The binder covers a patch where two helical stretches of the target lie beside a strand, offering a mix of oily side chains, polar side chains and exposed backbone. The target is a FAS1-like dehydratase domain-containing protein from Pontibacillus, and the binder is a nanobody. Every structure and binding outcome here is computed, not measured.

Target sequence: MEKWKDAQTDRIPITITRDEVRRFAKGVIEENLIYFDEEKAREQGFEDLPLPVTMPVTFWHYFSIPWLKEVSEPLIHGKQGFEYHHPLICNHTYQGQLILNDVYEKTGSKGTMIFLEHTLNLYSQEELHAEVFTTLILFKKEGV

Starting nanobody: EVQLVESGGGLVQAGGSLRLSCVASGINSGIDFAAWYRQPPGNERDWVATILLFMTLYADSVKGRFTVSRDNAKNTLYLQMNSLEPEDTATYYCWDILKDIWGQGTLVTVSS

Residues are numbered sequentially along each chain, without an antibody numbering scheme. Each trial edits the parent sequence, meaning the best nanobody so far, so edited residues always belong to the binder.

What does F54P/D100Y do to affinity? F54, in CDR2, rests against the target's L75, H77 and L136, while D100, in CDR3, touches its R23. The pair lowers predicted affinity and is dropped. The variant cannot be placed reliably on the target, so contacts cannot tell us which edit is responsible.

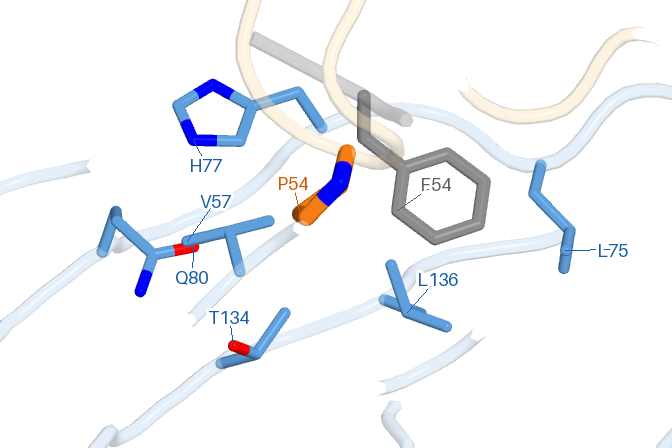
F54P near target L75, H77 and L136, with the old side chain gray, the new one orange and target residues blue. Here and below, any dashes link polar atoms that lie close in one sampled model; the text counts only contacts that most of the models share.

Where does L52R/F54L stand relative to the parent sequence? L52 lies against the target's F24 and V28, and F54 against its L75, H77 and L136. The variant falls behind in predicted binding, with no clear docking arrangement. Putting charged arginine against oily side chains may be costly, though its effect is not separated from that of F54L.

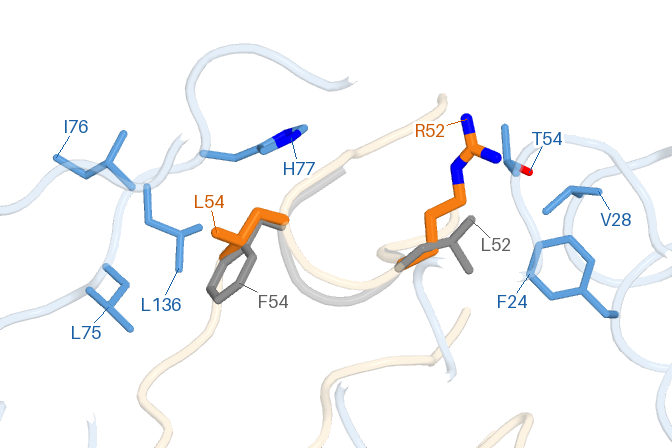
L52R/F54L laid onto the parent's pose, near target F24, V28, L75 and H77.

Would F33H/I97D make the nanobody bind any differently? F33, in CDR1, contacts the target's T58 and H61, and I97 touches target R23 and hydrogen-bonds to it through the binder backbone. Yes, it is predicted to bind more weakly, and its position becomes uncertain. Both edits make hydrophobic positions more polar, which could make them harder to bury.

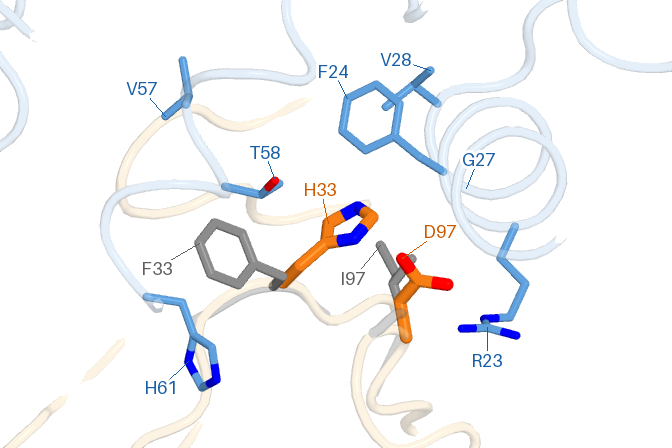
F33H/I97D with target R23, T58 and H61.

Does I97F, at that same contact with target R23, compromise binding? No, it is a predicted improvement and joins the parent sequence. F97 keeps the backbone hydrogen bond and lays its ring against target F24 and G27. The binder's L98 also gains a backbone hydrogen bond to target R23 and a contact with H61. Glycine has no side chain, so G27 probably leaves a hollow in the helix surface that a broad ring fills well.

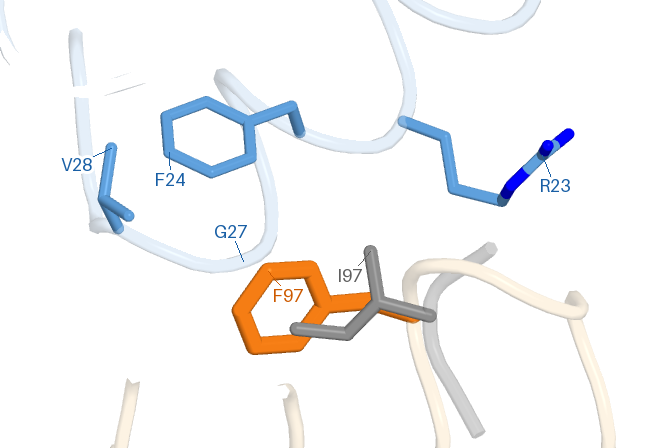
I97F with target R23, F24, G27 and V28.

What is the binding outcome of D32Y/L52I/M55I? D32 only grazes target H61, L52 touches target F24 and V28, and M55 has no lasting contact in this parent. The prediction shows no meaningful shift, so the parent sequence stays. I52 retains the V28 contact, while Y32 and I55 find no steady partner. Position 52 appears to tolerate another oily side chain of the same size.

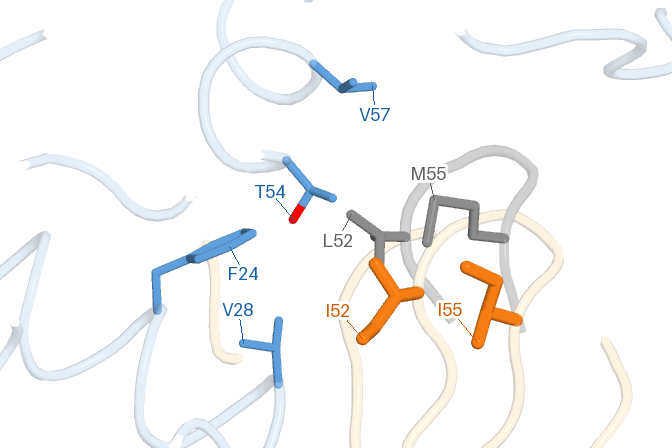
L52I/M55I with target F24, V28, T54 and V57.

How does F33Y/L57K affect binding? F33 now sits against the target's V57, T58 and H61, and the binder's L57 just brushes target V28. The pair improves predicted binding and is carried forward. Y33 still touches target V57 and T58 and adds a hydrogen bond to the V57 backbone, while binder K57 bonds to the backbone of target V28. Both supply a donor where the old side chain had none, and either or both could account for the gain.

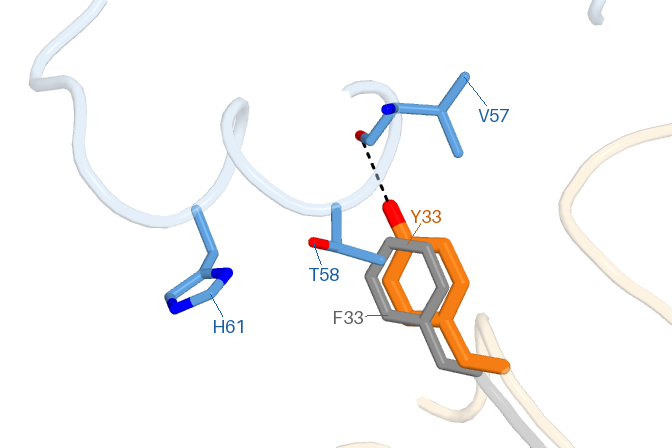
F33Y with target V57, T58 and H61.

What does T50S/M55L do to affinity? Within CDR2, T50 hydrogen-bonds to the backbone of target G27, and M55 leans on target T54. Predicted affinity drops sharply, and no convincing complex emerges. Both swaps look conservative, and this trial alone cannot divide the blame.

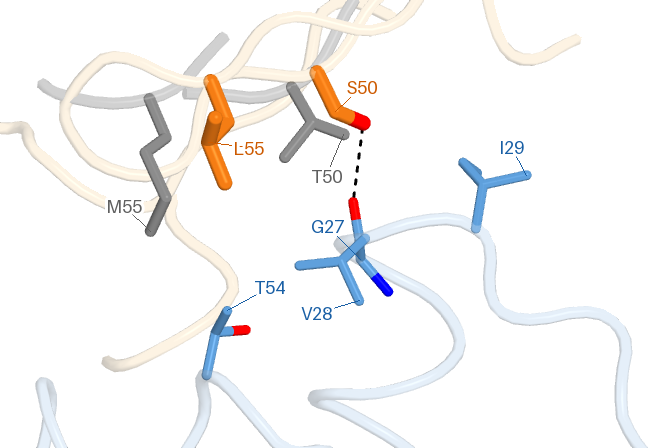
T50S/M55L with target G27, V28, I29 and T54.

Where does T50S stand by itself, altering only the residue bonded to target G27? It is predicted to lie far behind the parent sequence, again without a dependable placement. Serine keeps the hydroxyl but lacks threonine's methyl group, which may fill space and hold the hydroxyl in position.

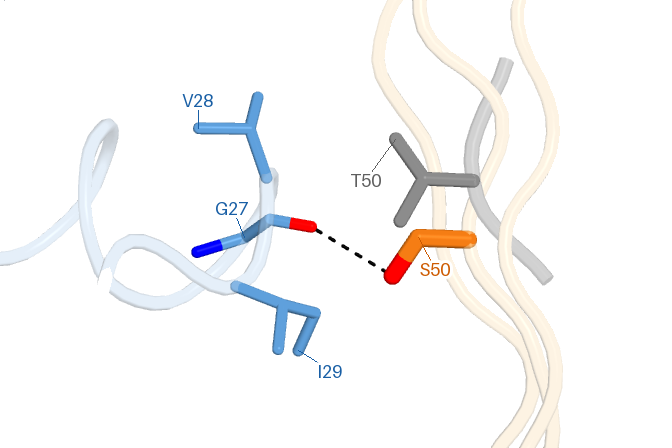
T50S with target G27, V28 and I29.

Would F54L/M55Q/D100E change binding? In this parent, F54 meets the target's H77 and Q80, M55 its T54, and D100 its R23. Yes, modelled binding is much weaker. The new geometry is too uncertain to explain the loss or single out an edit.

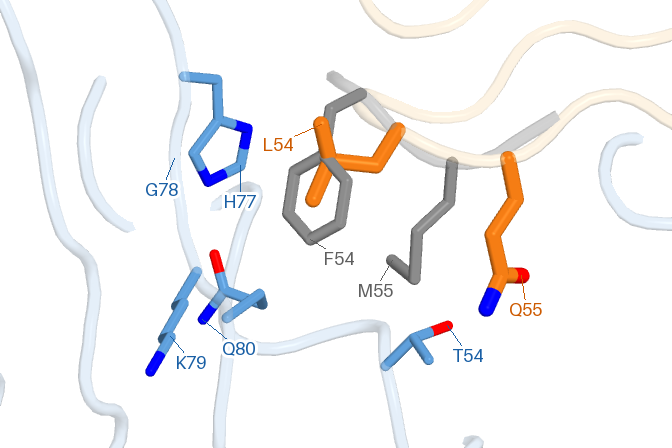
F54L/M55Q with target T54, H77 and Q80.

Does T50V/W95I compromise binding? T50 bonds to the target's G27 backbone, and W95, in CDR3, spreads across target R23, K26 and G27. Yes, predicted binding suffers badly. V50 touches target I29 but has no hydroxyl for the bond, and I95 makes no sustained contact.

Nearby, binder F97 loses its bond to target R23, and binder K57 shifts its bond from target V28 to I29. Losing the hydroxyl and the large ring together seems to loosen the hold on this helix.

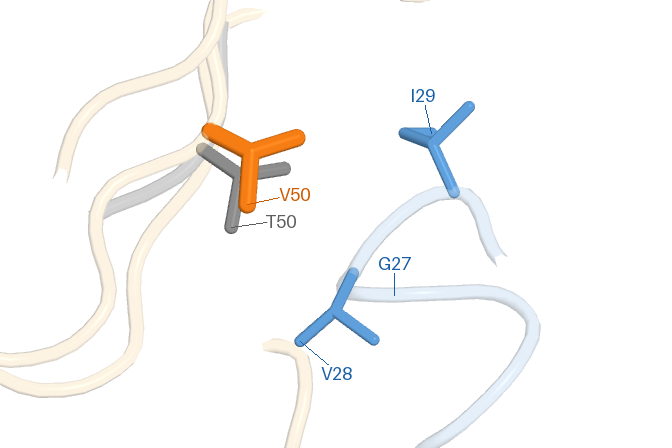
T50V with target G27, V28 and I29.

What comes of I31V/A34S/F97I? I31 and A34, in CDR1, have no regular target contacts, whereas F97 covers target F24, G27 and V28 and bonds through its backbone to R23. The result is a large reduction in predicted binding, with no trustworthy pose. Removal of the ring is the likeliest cause, since I97F helped on its own, though the other edits may contribute.

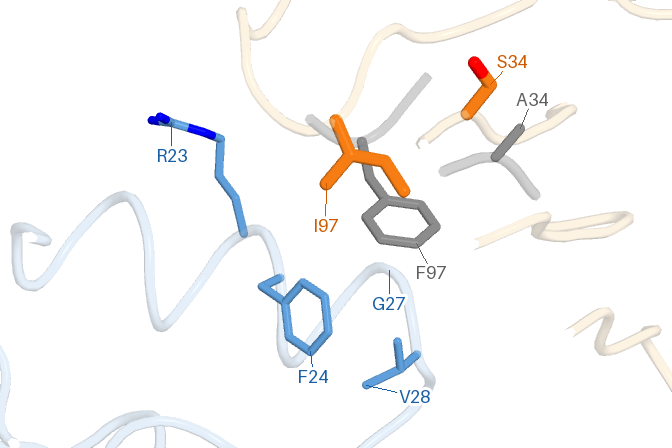
A34S/F97I with target R23, F24, G27 and V28.

And D100N, which removes a negative charge touching target R23? It has essentially no effect on predicted binding and is not kept. N100 still touches R23, suggesting that this contact depends little on charge.

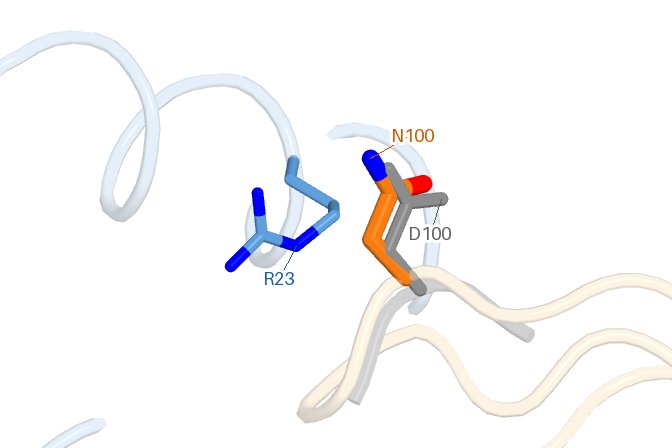
D100N beside target R23.

What does D32N/A34S do to affinity, given that neither CDR1 residue consistently touches the target? It raises predicted affinity, and both edits enter the parent sequence. N32 and S34 make no steady target contact either, so the contacts do not explain the gain.

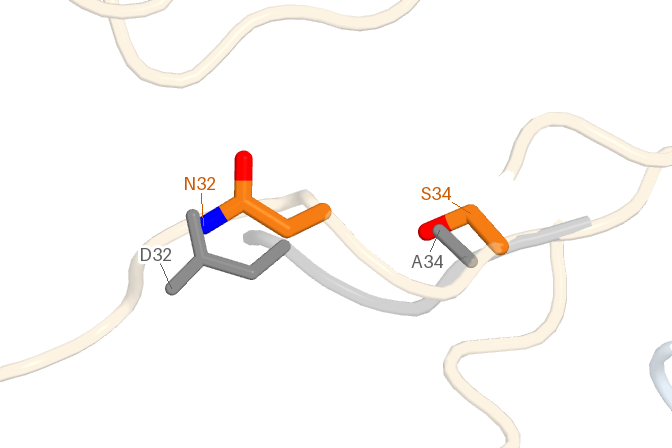
D32N/A34S, with no target residue close enough to be drawn.

Where does L52K/W95D stand against this parent sequence? L52 contacts the target's F24 and V28, and W95 its R23, K26 and G27. The variant is far behind in computed binding and finds no well-defined fit. Aspartate might seem a natural partner for arginine and lysine, but both edits trade hydrophobic packing for charges that are probably costly to pull out of water.

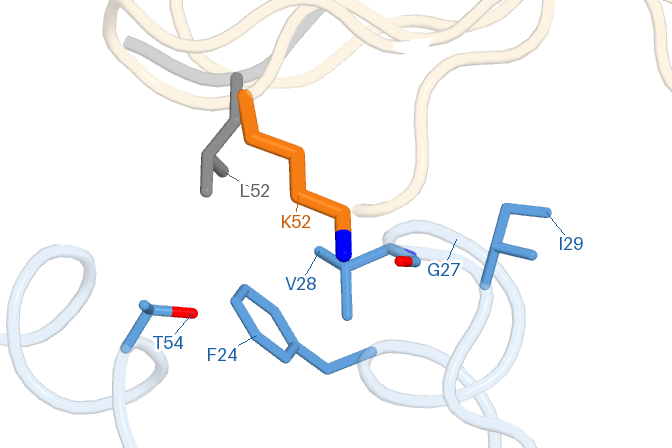
L52K laid onto the parent's pose, near target F24, V28 and T54.

Would Y33K/L53M bind any differently? Y33 touches target V57 and T58 and bonds to the V57 backbone, while L53, in CDR2, meets target H77. Yes, it is expected to bind more weakly. K33 keeps only the T58 contact, although M53 holds on to H77 and, along with binder L52, reaches target V57. The added packing may not repay the loss of tyrosine, but neither edit is tested alone.

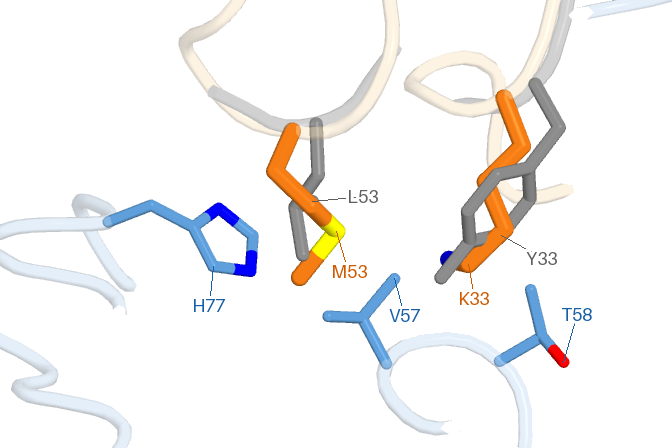
Y33K/L53M with target V57, T58 and H77.

Does T50I/L98Y compromise binding? T50 bonds to target G27, and L98 touches target T58 while its backbone bonds to R23. Yes, predicted binding is much poorer, and the docking is unresolved. Isoleucine cannot make threonine's side-chain hydrogen bond, a plausible cause, and the bulkier tyrosine may add crowding.

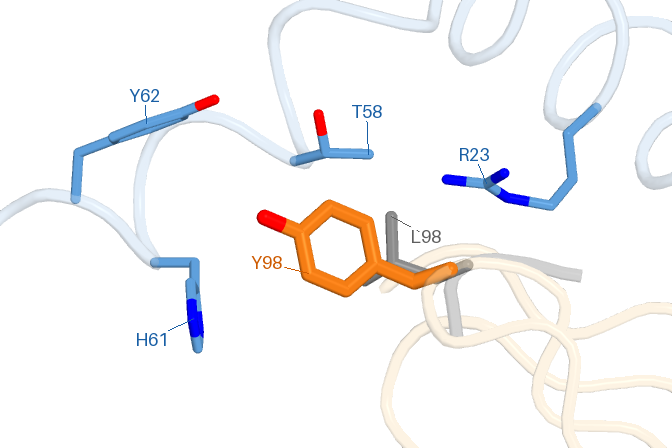
L98Y with target R23, T58, H61 and Y62.

What is the binding outcome of G30N/I31V/F54N? G30 and I31 lack steady target contacts, while F54 lies against the target's T54, V57, H77 and Q80. It is a predicted improvement, and all three edits are kept. N30 and V31 still have no regular partner, but N54 touches target H77 and hydrogen-bonds to the backbone of H77 and G78.

Binder L52 also gains contacts with target T54 and V57, and binder L53 with target Q80. A small amide plausibly suits the strand's exposed backbone and lets its neighbors settle closer, though the CDR1 edits may share the credit.

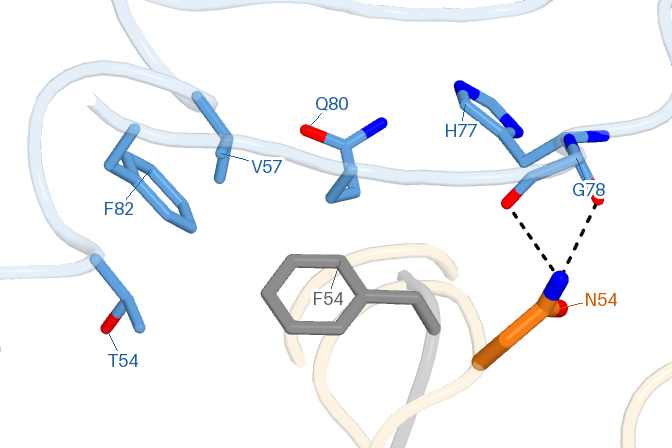
F54N with target T54, V57, H77, G78 and Q80.

That variant is the best overall. It carries G30N/I31V/D32N/F33Y/A34S/F54N/L57K/I97F and is predicted to bind far better than the starting nanobody, with a confidently modelled interface.

Final nanobody: EVQLVESGGGLVQAGGSLRLSCVASGINSNVNYSAWYRQPPGNERDWVATILLNMTKYADSVKGRFTVSRDNAKNTLYLQMNSLEPEDTATYYCWDFLKDIWGQGTLVTVSS

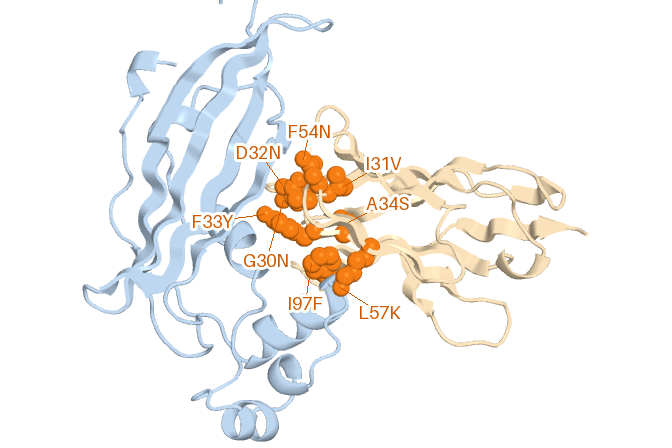
The whole final complex, with the target pale blue, the binder pale orange and side chains that differ from the start as orange spheres.

So what does this target want from a binder? Along the target helix from R23 to V28, the predictions favor aromatic rings and well-placed hydrogen bonds. The clearest evidence is for the binder's F97 and T50, each tested by a single edit. Binder W95 covers the same helix and is only ever replaced in losing combinations, while the backbones of F97 and L98 hold target R23.

Around the target's T54, V57 and T58, the favored design offers tyrosine at binder position 33 and hydrophobic side chains at 52, 53, 55 and 98. It meets exposed target backbone with polar groups: N54 at the strand's H77 and G78, and K57 at I29. The framework joins in too, with W47, R70, N72 and A73 meeting the target's I29, H77, L75 and P74 respectively, though no trial tests them.

The predictions argue against replacing binder T50, even with serine. Less directly, because those edits come in combinations, they disfavor giving up the large rings at 33, 95 and 97, or putting a charge at any of those positions or at 52. The negative charge at binder position 100 appears optional.